User: The target is the SH3b domain of Bacillus subtilis beta-N-acetylglucosaminidase: TATSTVTADVLNIRSTPEVSPTNVIGQFKKGDKVKVIGQINGWAKINLGWRNASSDEVVQYVDPNNFSRDS

The starting binder is a nanobody: EVQLVESGGGLVQPGGSLRLSCAASGFPSGGIAYIGWVRRAPGKGEELVAYILLNGPSTWYADSVKGRFTISADISKNTAYLQMNSLRVEDTAVYYCARNDYDPRIADVDAYWGQGTLVTVSS

Modelled complex:
């Protein structure tokens, strides 16, 4: 699975695929690596959850305009 | 030295309650981490029960425990809790506290496990 690298100084990690003052649950920093597992409504879907069990993953969302895919 | 210590298991009758604790020590502060419980019963293999994001509102529960179990965390004590209500015989298992720390250098998690605590639900 390909990784991506965060290009923004700070990239919010959100619990829902929308901009909201209450849904930020953490932040990536520039240079952090992330694996994108899908997209919904123009948001990149990621999983920072336990074991990545196939059907029971806890997913989070980031704005895809703030990272680049590693080669 | 990193360590996870589980406690709170025991023998309880069907319909009863127990509260499991998982105390973490030696982990770096900051960063993205989940903590939760995996249970192992004879003949059933391992089942991920619940987990919680340590600095946020994100929780997850297996369908088999939804509405009966509640996971929570006290960040100041580096401790997660699993409140188990309405216990059933099929909840009998060894419950292992487990922690995943996200490593942004490699886009992966570092996984850590406790020693397990026995929960027996029996009349």
């Amino acid at each position: 699975t390909a990784t991506s690298t965060v290009t923004a100084d700070v990239l919010n990690i959100r619990s829902t695929p929308e901009v909201s003052p209450t849904n930020v649950i953490g932040q990536f920093k520039k240079g952090d690596k992330v694996k994108v597992i899908g997209q919904i409504n123009g948001w990149a879907k990621i999983n920072l959850g336990w074991r990545n069990a196939s059907s029971d993953e806890v997913v989070q969302y980031v704005d895809p305009n703030n990272f680049s895919r590693d080669s | 030295e990193v360590q996870l210590v589980e406690s709170g298991g025991g023998l309880v009758q069907p319909g009863g309650s127990l509260r499991l604790s998982c105390a973490a020590s030696g982990f770096p502060s900051g960063g993205i981490a989940y903590i939760g419980w995996v249970r192992r019963a004879p003949g059933k293999g391992e089942e991920l029960v619940a987990y919680i994001l340590l600095n946020g509102p994100s929780t997850w529960y297996a369908d088999s425990v939804k509405g009966r179990f509640t996971i929570s965390a006290d960040i100041s004590k580096n401790t997660a809790y699993l409140q188990m209500n309405s216990l059933r015989v099929e909840d009998t298992a060894v419950y292992y506290c487990a922690r995943n720390d996200y490593d942004p250098r490699i886009a992966d998690v570092d996984a850590y496990w406790g020693q397990g605590t026995l929960v027996t639900v029996s009349s």

Where does it sit on the target?

Reply: It covers target strand residues Ile25, Phe28 and Asp32 to Val34, along with the loop bearing Leu48, Gly49 and Trp50. Numbering is sequential along each chain, with no antibody scheme. Every structure and outcome here is computed, and none is measured in a lab. Each candidate is compared with the parent, the best design so far.

User: In CDR2, Leu53 rests against target Ile25. What does Leu53Tyr do?

Reply: It scores above the starting design and becomes the parent. Tyr53 reaches target Gly26 as well as Ile25, so the ring probably covers more of that strand. Binder Tyr34 also trades its hydrogen bond to target Gln60 for one to the Ile25 backbone.

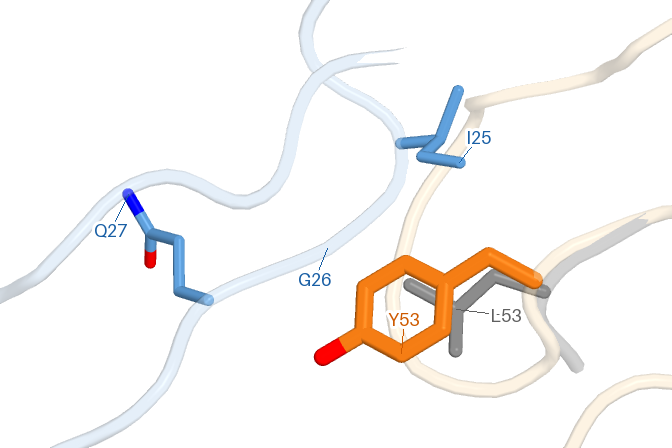
Leu53Tyr, with the old binder overlaid on the new pose, shows the old side chain in gray, the new in orange, and target Ile25, Gly26 and Gln27 in blue. Only one of the repeated predictions is pictured each time, with dashes for its possible hydrogen bonds; some don't hold up in repeat predictions, and the text doesn't count them.

User: Ile106 in CDR3 only grazes target Lys33. What about Ile106Thr?

Reply: The replacement is predicted to be neutral, so the parent stays. Thr106 brushes target Thr3, Lys33 and Lys35, and binder Asp108 gains a salt bridge to that last lysine. Such a peripheral position seems not to need a hydrophobic side chain.

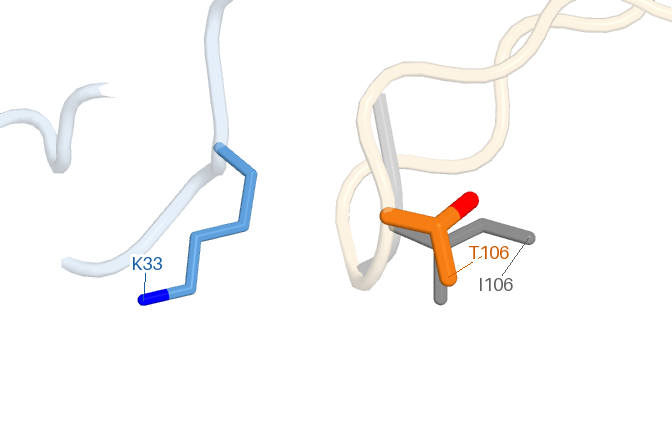
Ile106Thr is shown beside target Lys33.

User: Tyr34 in CDR1 hydrogen-bonds to the target's Ile25 backbone and lies against its Leu48 and Trp50. How does Tyr34Leu fare?

Reply: It scores below the parent. Of those partners, Leu34 keeps only target Leu48. The shorter side chain probably cannot span the gap between strand and loop.

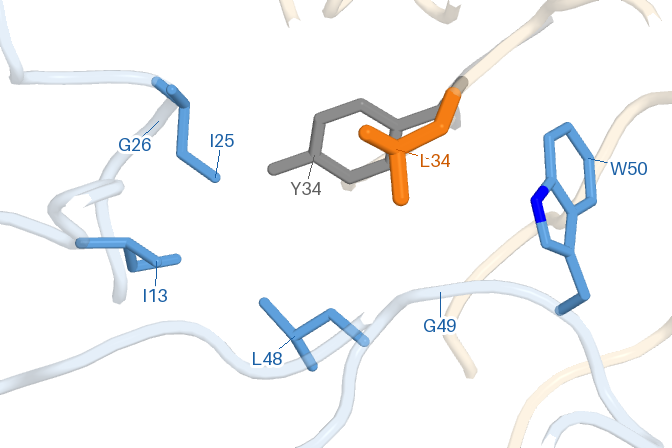
Tyr34Leu appears among target residues including Ile25, Leu48 and Trp50.

User: And Tyr34Ile, replacing the same bridging tyrosine?

Reply: This is predicted to be deleterious. Ile34 touches target Leu48 and Trp50 but not Ile25, and binder Tyr51 loses target Trp50 and Gln60. Hydrophobic contact with the loop apparently does not substitute for the ring.

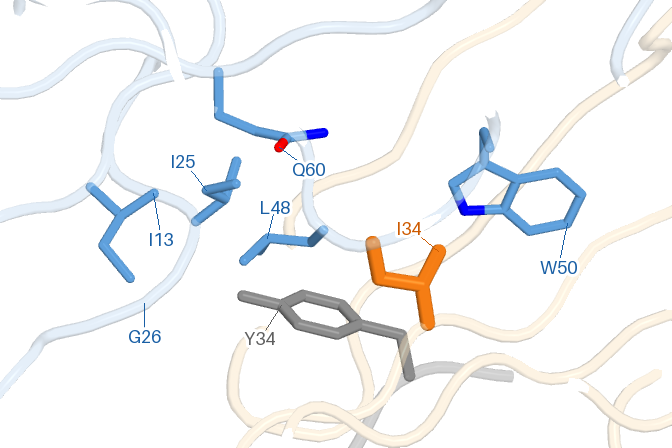
Tyr34Ile is drawn with target residues including Ile25, Leu48, Trp50 and Gln60.

User: Val109 in CDR3 sits against target Leu48 and Gly49. What happens with Val109Leu?

Reply: It is predicted to destabilize the complex greatly, and the binder can no longer be placed reliably. There may be no room for a longer side chain against the loop, though no dependable contacts confirm that.

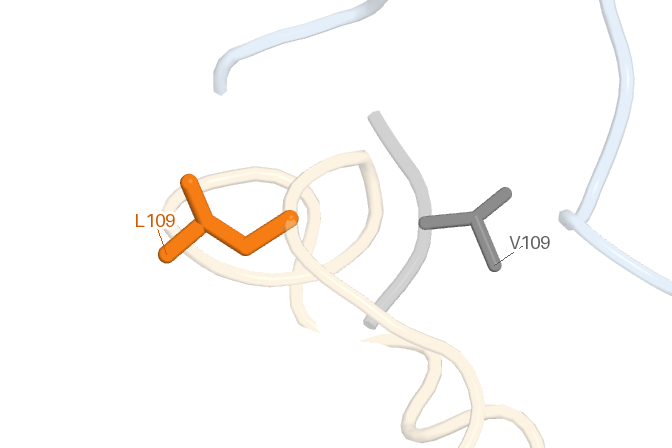
Val109Leu is shown with the old binder overlaid on the new pose.

User: Ser58 in CDR2 hydrogen-bonds to the target's Val24 backbone and touches its Ile25. What about Ser58Val?

Reply: It probably scores below the parent. Val58 still meets target Ile25 but makes no hydrogen bond, and binder Ala98 loses target Trp50. A branched side chain here may nudge the binder out of position.

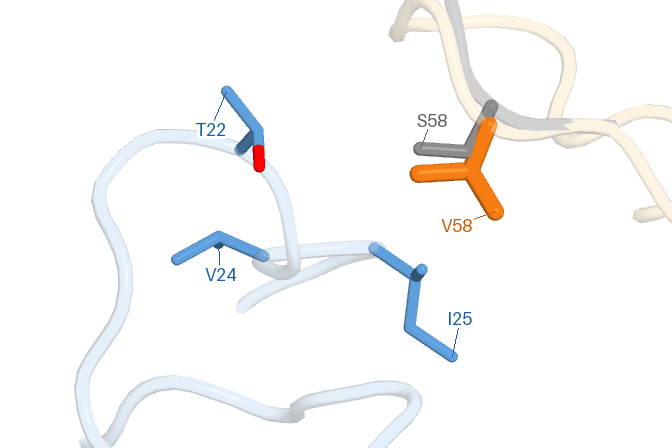
Ser58Val is shown near target Thr22, Val24 and Ile25, with the old binder superposed on the new pose.

User: Suppose Ser58Ile replaces that serine, together with Ile32Tyr in CDR1, where isoleucine contacts target Phe28?

Reply: The pair is predicted to be deleterious. Tyr32 keeps target Phe28 and adds hydrogen bonds to target Asp32 and the Gln27 backbone, while Ile58 touches target Ile25. However, binder Tyr34 loses its hold on target Ile25 and Trp50. The new bonds may come at the expense of better contacts, but neither replacement can be blamed alone.

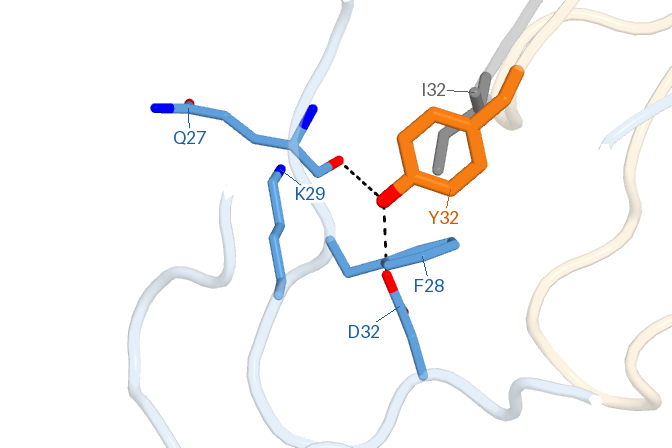
Ile32Tyr appears beside target Gln27, Phe28, Lys29 and Asp32.

User: Asn100 in CDR3 hydrogen-bonds to the target backbone at Leu48 and Gly49 and leans on Trp50. How does Asn100Met do?

Reply: It scores far below the parent, with no trustworthy arrangement of the complex. Methionine is longer and lacks the amide, so it probably fits this exposed backbone poorly.

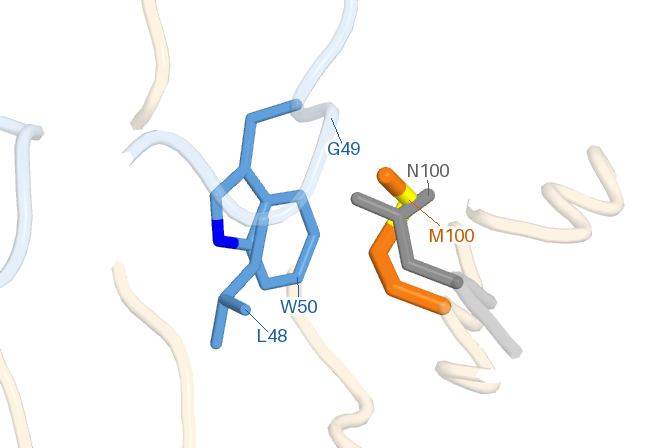
Asn100Met is drawn with target Leu48, Gly49 and Trp50.

User: Ala98 in CDR3 also touches target Trp50. What does Ala98Tyr do?

Reply: It is predicted to be strongly deleterious, and the binder's placement becomes uncertain. A plausible inference is that alanine leaves room for the target's tryptophan, whereas tyrosine competes for that space.

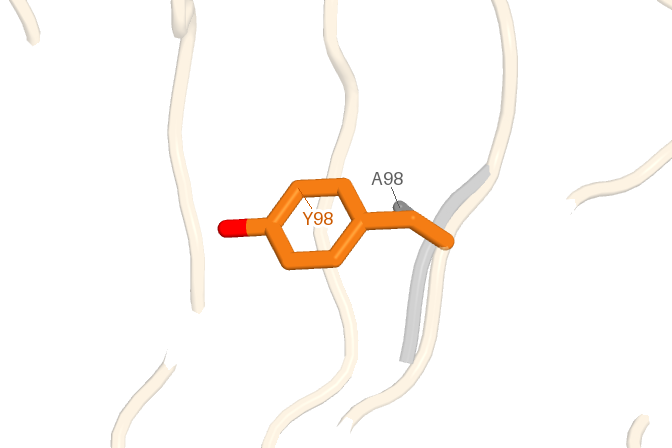
Ala98Tyr is shown with the old binder superposed on the new pose.

User: Pro104 in CDR3 contacts target Asp32 and pairs backbone to backbone with Lys33, which binder Ile106 grazes. What about Pro104Tyr with Ile106Asp?

Reply: This candidate scores far below the parent and yields no reliable binding geometry. The bulky ring or the new charge could disturb the backbone pairing, but their effects cannot be separated.

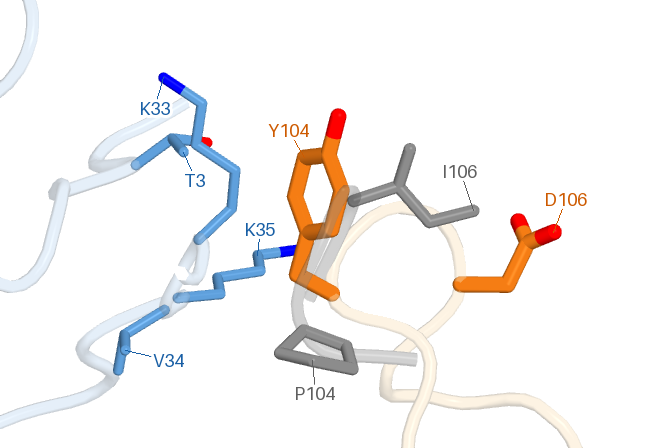
Pro104Tyr and Ile106Asp appear near target Thr3, Lys33, Val34 and Lys35, with the old binder overlaid on the new pose.

User: Back at binder Tyr34, between target Ile25 and the Leu48 loop, what does Tyr34Val do?

Reply: It is predicted to destabilize the complex. The binder shifts, leaving Val34 against target Gly49 and Trp50, and binder Tyr53 loses target Gly26. Like leucine and isoleucine, valine seems to lack the ring's reach.

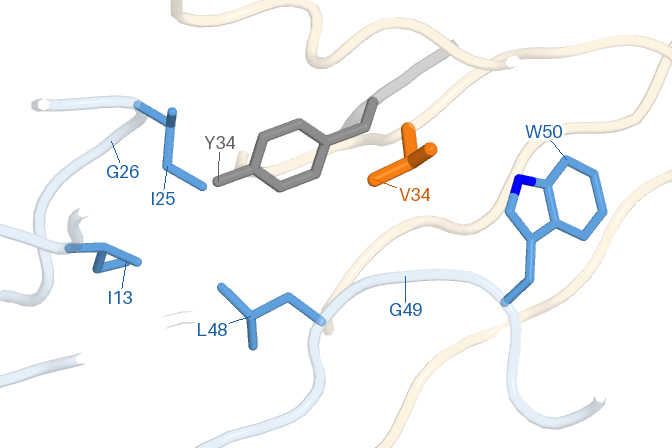
Tyr34Val is shown among target residues including Ile25, Gly49 and Trp50.

User: And Ser58Gly, removing the side chain beside target Val24 and Ile25?

Reply: This replacement is predicted to be beneficial and joins Tyr53 in the parent. Gly58 only skims those two target residues, so the serine's hydrogen bond appears dispensable. The contacts do not explain the gain, though less bulk or a freer backbone might help CDR2 settle.

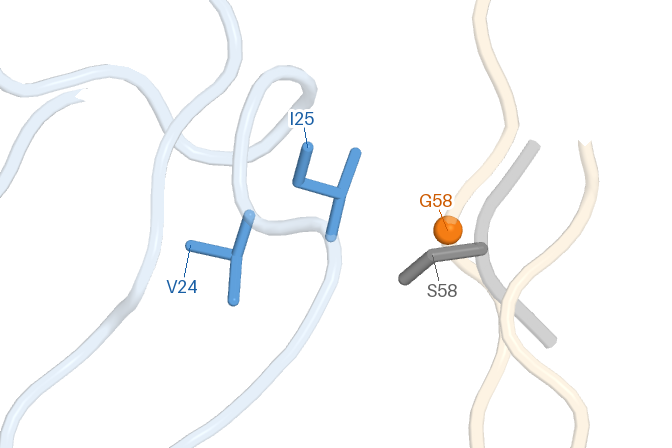
Ser58Gly is drawn beside target Val24 and Ile25.

User: What about Tyr34Phe with Ile106Thr? The tyrosine still links target Ile25, Leu48 and Trp50, and the isoleucine now brushes target Thr3, Lys33 and Lys35.

Reply: The candidate scores level with the parent and is not kept. Phe34 loses the hydrogen bond but retains target Leu48 and Trp50, while Thr106 keeps the same light contacts. The salt bridge from binder Asp108 to target Lys35 appears again. Since Ile106Thr alone is neutral on the earlier parent, the ring at 34 probably matters more than its hydroxyl.

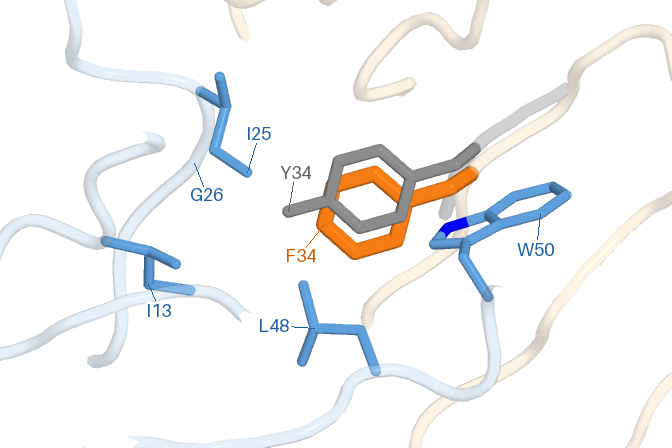
Tyr34Phe appears with target residues including Ile25, Leu48 and Trp50.

User: Suppose Tyr34Ala removes that ring, while Tyr53Val replaces the one covering target Ile25 and Gly26?

Reply: Together they are predicted to be deleterious. Ala34 touches only target Trp50, and Val53 only target Ile25. Reduced aromatic coverage is a likely cause, although each replacement's share is unknown.

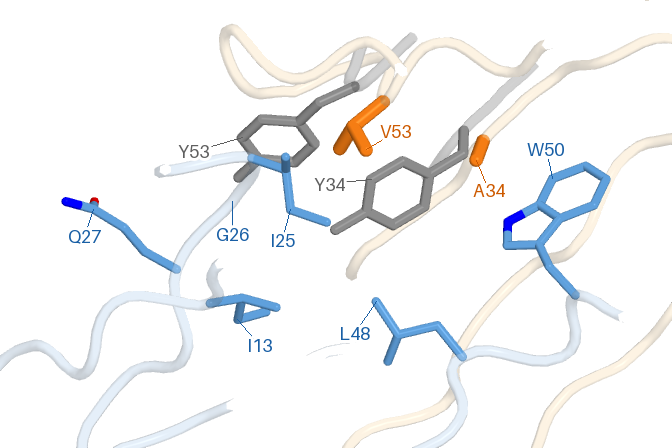
Tyr34Ala and Tyr53Val are shown with target residues including Ile25, Gly26, Leu48 and Trp50.

User: Tyr51 in CDR2 contacts target Ile25 and Trp50 and hydrogen-bonds to Gln60, while binder Asn100 holds the backbone of target Leu48 and Gly49. How do Tyr51Phe and Asn100Val fare together?

Reply: They score below the parent. Phe51 keeps only target Trp50, and Val100 lies against target Gly49 and Trp50 without hydrogen bonds. Losing polar groups probably costs something, but this pair does not show which loss matters.

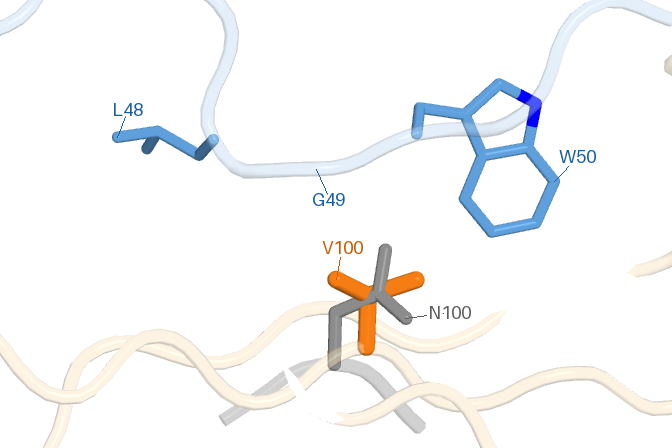
Asn100Val is drawn against target Leu48, Gly49 and Trp50.

User: Arg105 in CDR3 makes only glancing contact with target Lys33. What about Arg105Ser?

Reply: It is predicted to destabilize the complex severely. Ser105 has no consistent partner, binder Asn100 loses its bond to target Leu48, and binder Tyr53 trades target Ile25 for Gln27. The arginine's own contact cannot explain so large an effect; it may support the shape of CDR3.

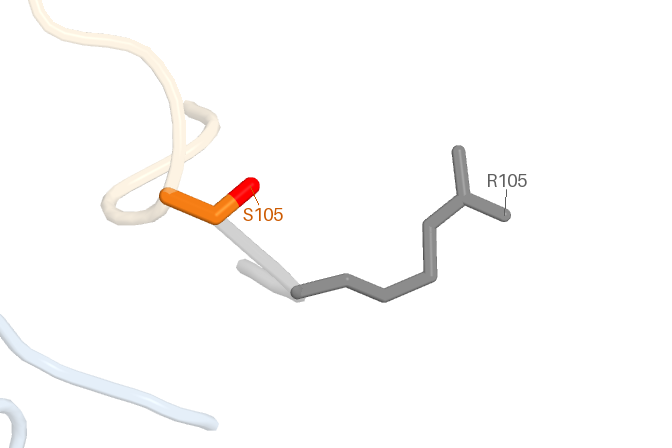
Arg105Ser is shown with the old binder overlaid on the new pose.

User: What does Asn100Gly do, removing the amide that bonds to target Leu48 and Gly49?

Reply: This candidate scores far below the parent. Gly100 hardly reaches target Trp50, and binder Tyr34 leaves target Ile25 to bond with the vacated loop backbone. Along with the methionine result, this suggests that the asparagine anchors the loop.

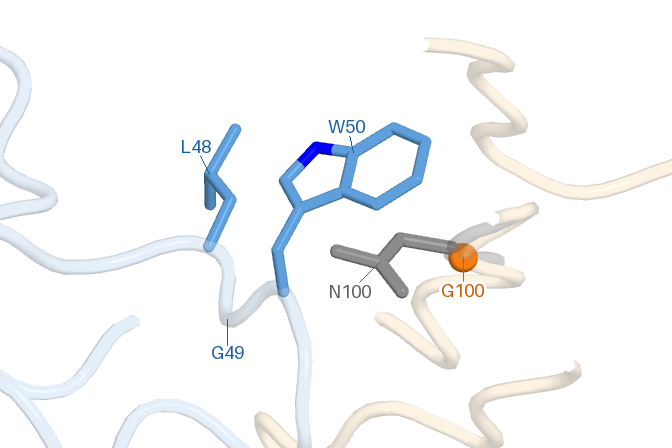
Asn100Gly appears beside target Leu48, Gly49 and Trp50.

User: And Pro104Thr with Ile106Thr? The proline meets target Asp32 and Lys33, and the isoleucine skims target Thr3, Lys33 and Lys35.

Reply: The pair is predicted to stabilize the complex, and both are carried forward. Each threonine keeps its predecessor's contacts, including the backbone bond from 104 to target Lys33. Binder Asp108 gains its salt bridge to target Lys35, but that also occurs in the neutral Ile106Thr candidates. Threonine at 104 may suit strand-like pairing better than proline, though without Pro104Thr alone the credit belongs to the pair.

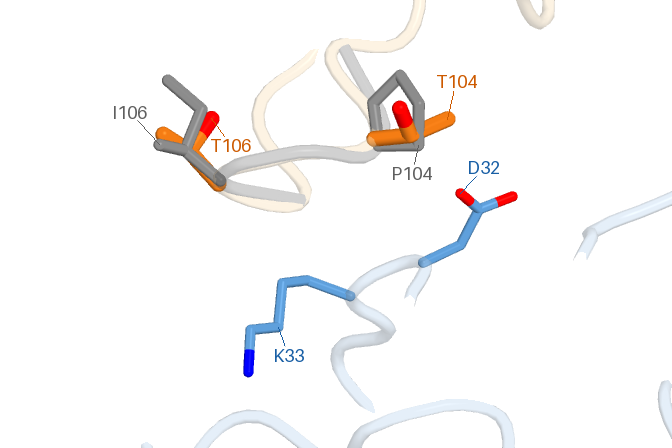
Pro104Thr and Ile106Thr are drawn with target Asp32 and Lys33.

User: Thr59 in CDR2 lightly touches target Ile25. What does Thr59Ile do?

Reply: It is predicted to be neutral, leaving the parent unchanged. Ile59 makes the same faint contact, probably too marginal for added hydrophobicity to help.

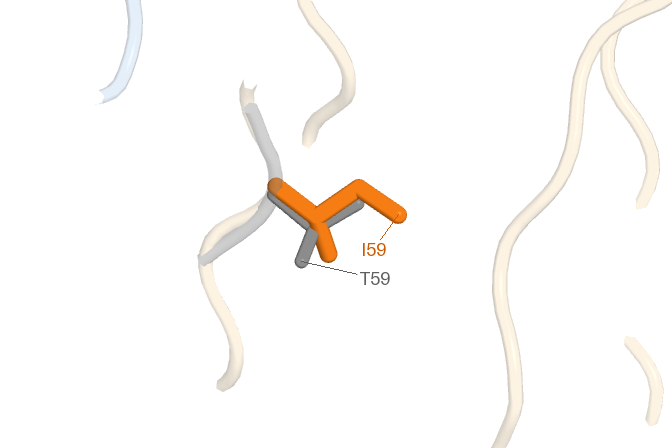
Thr59Ile is shown in close-up.

User: Which design is best overall?

Reply: The one carrying Leu53Tyr, Ser58Gly, Pro104Thr and Ile106Thr. It scores far above the start, and its interface is predicted with moderate confidence.

Its sequence is: EVQLVESGGGLVQPGGSLRLSCAASGFPSGGIAYIGWVRRAPGKGEELVAYIYLNGPGTWYADSVKGRFTISADISKNTAYLQMNSLRVEDTAVYYCARNDYDTRTADVDAYWGQGTLVTVSS

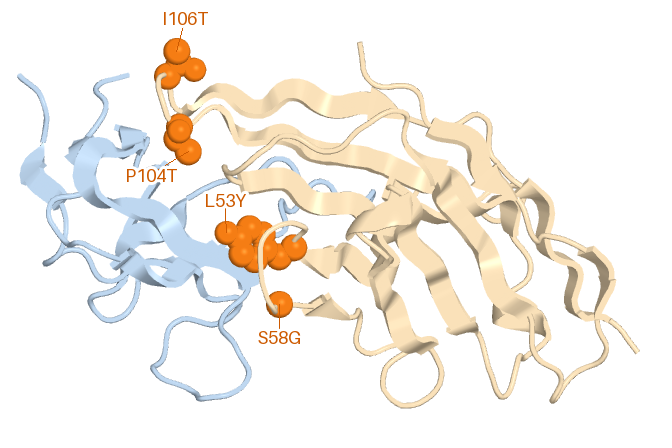
The whole final complex shows the target in pale blue and the binder in pale orange, with side chains that differ from the start as orange spheres.

User: What does this target want from a binder?

Reply: The predictions favor a close fit around the target loop from Leu48 to Trp50. Binder Asn100 supplies an amide for its backbone, compact Ala98 and Val109 sit against it, and an aromatic ring at binder position 34 covers it, alongside binder Tyr51 and framework Leu48.

Along target Val24 to Gly26, they favor tyrosine at binder position 53 and glycine at 58. Along target Asp32 to Lys35, they favor threonines together at binder positions 104 and 106, in an arrangement where binder Tyr102 and Thr104 bond to the target backbone and Asp108 pairs with target Lys35.

They argue against enlarging binder positions 98 or 109, putting aliphatic residues at 34, replacing Asn100, combining Tyr104 with Asp106, and probably adding branched bulk at 58. They also favor keeping binder Arg105, even though it scarcely touches the target.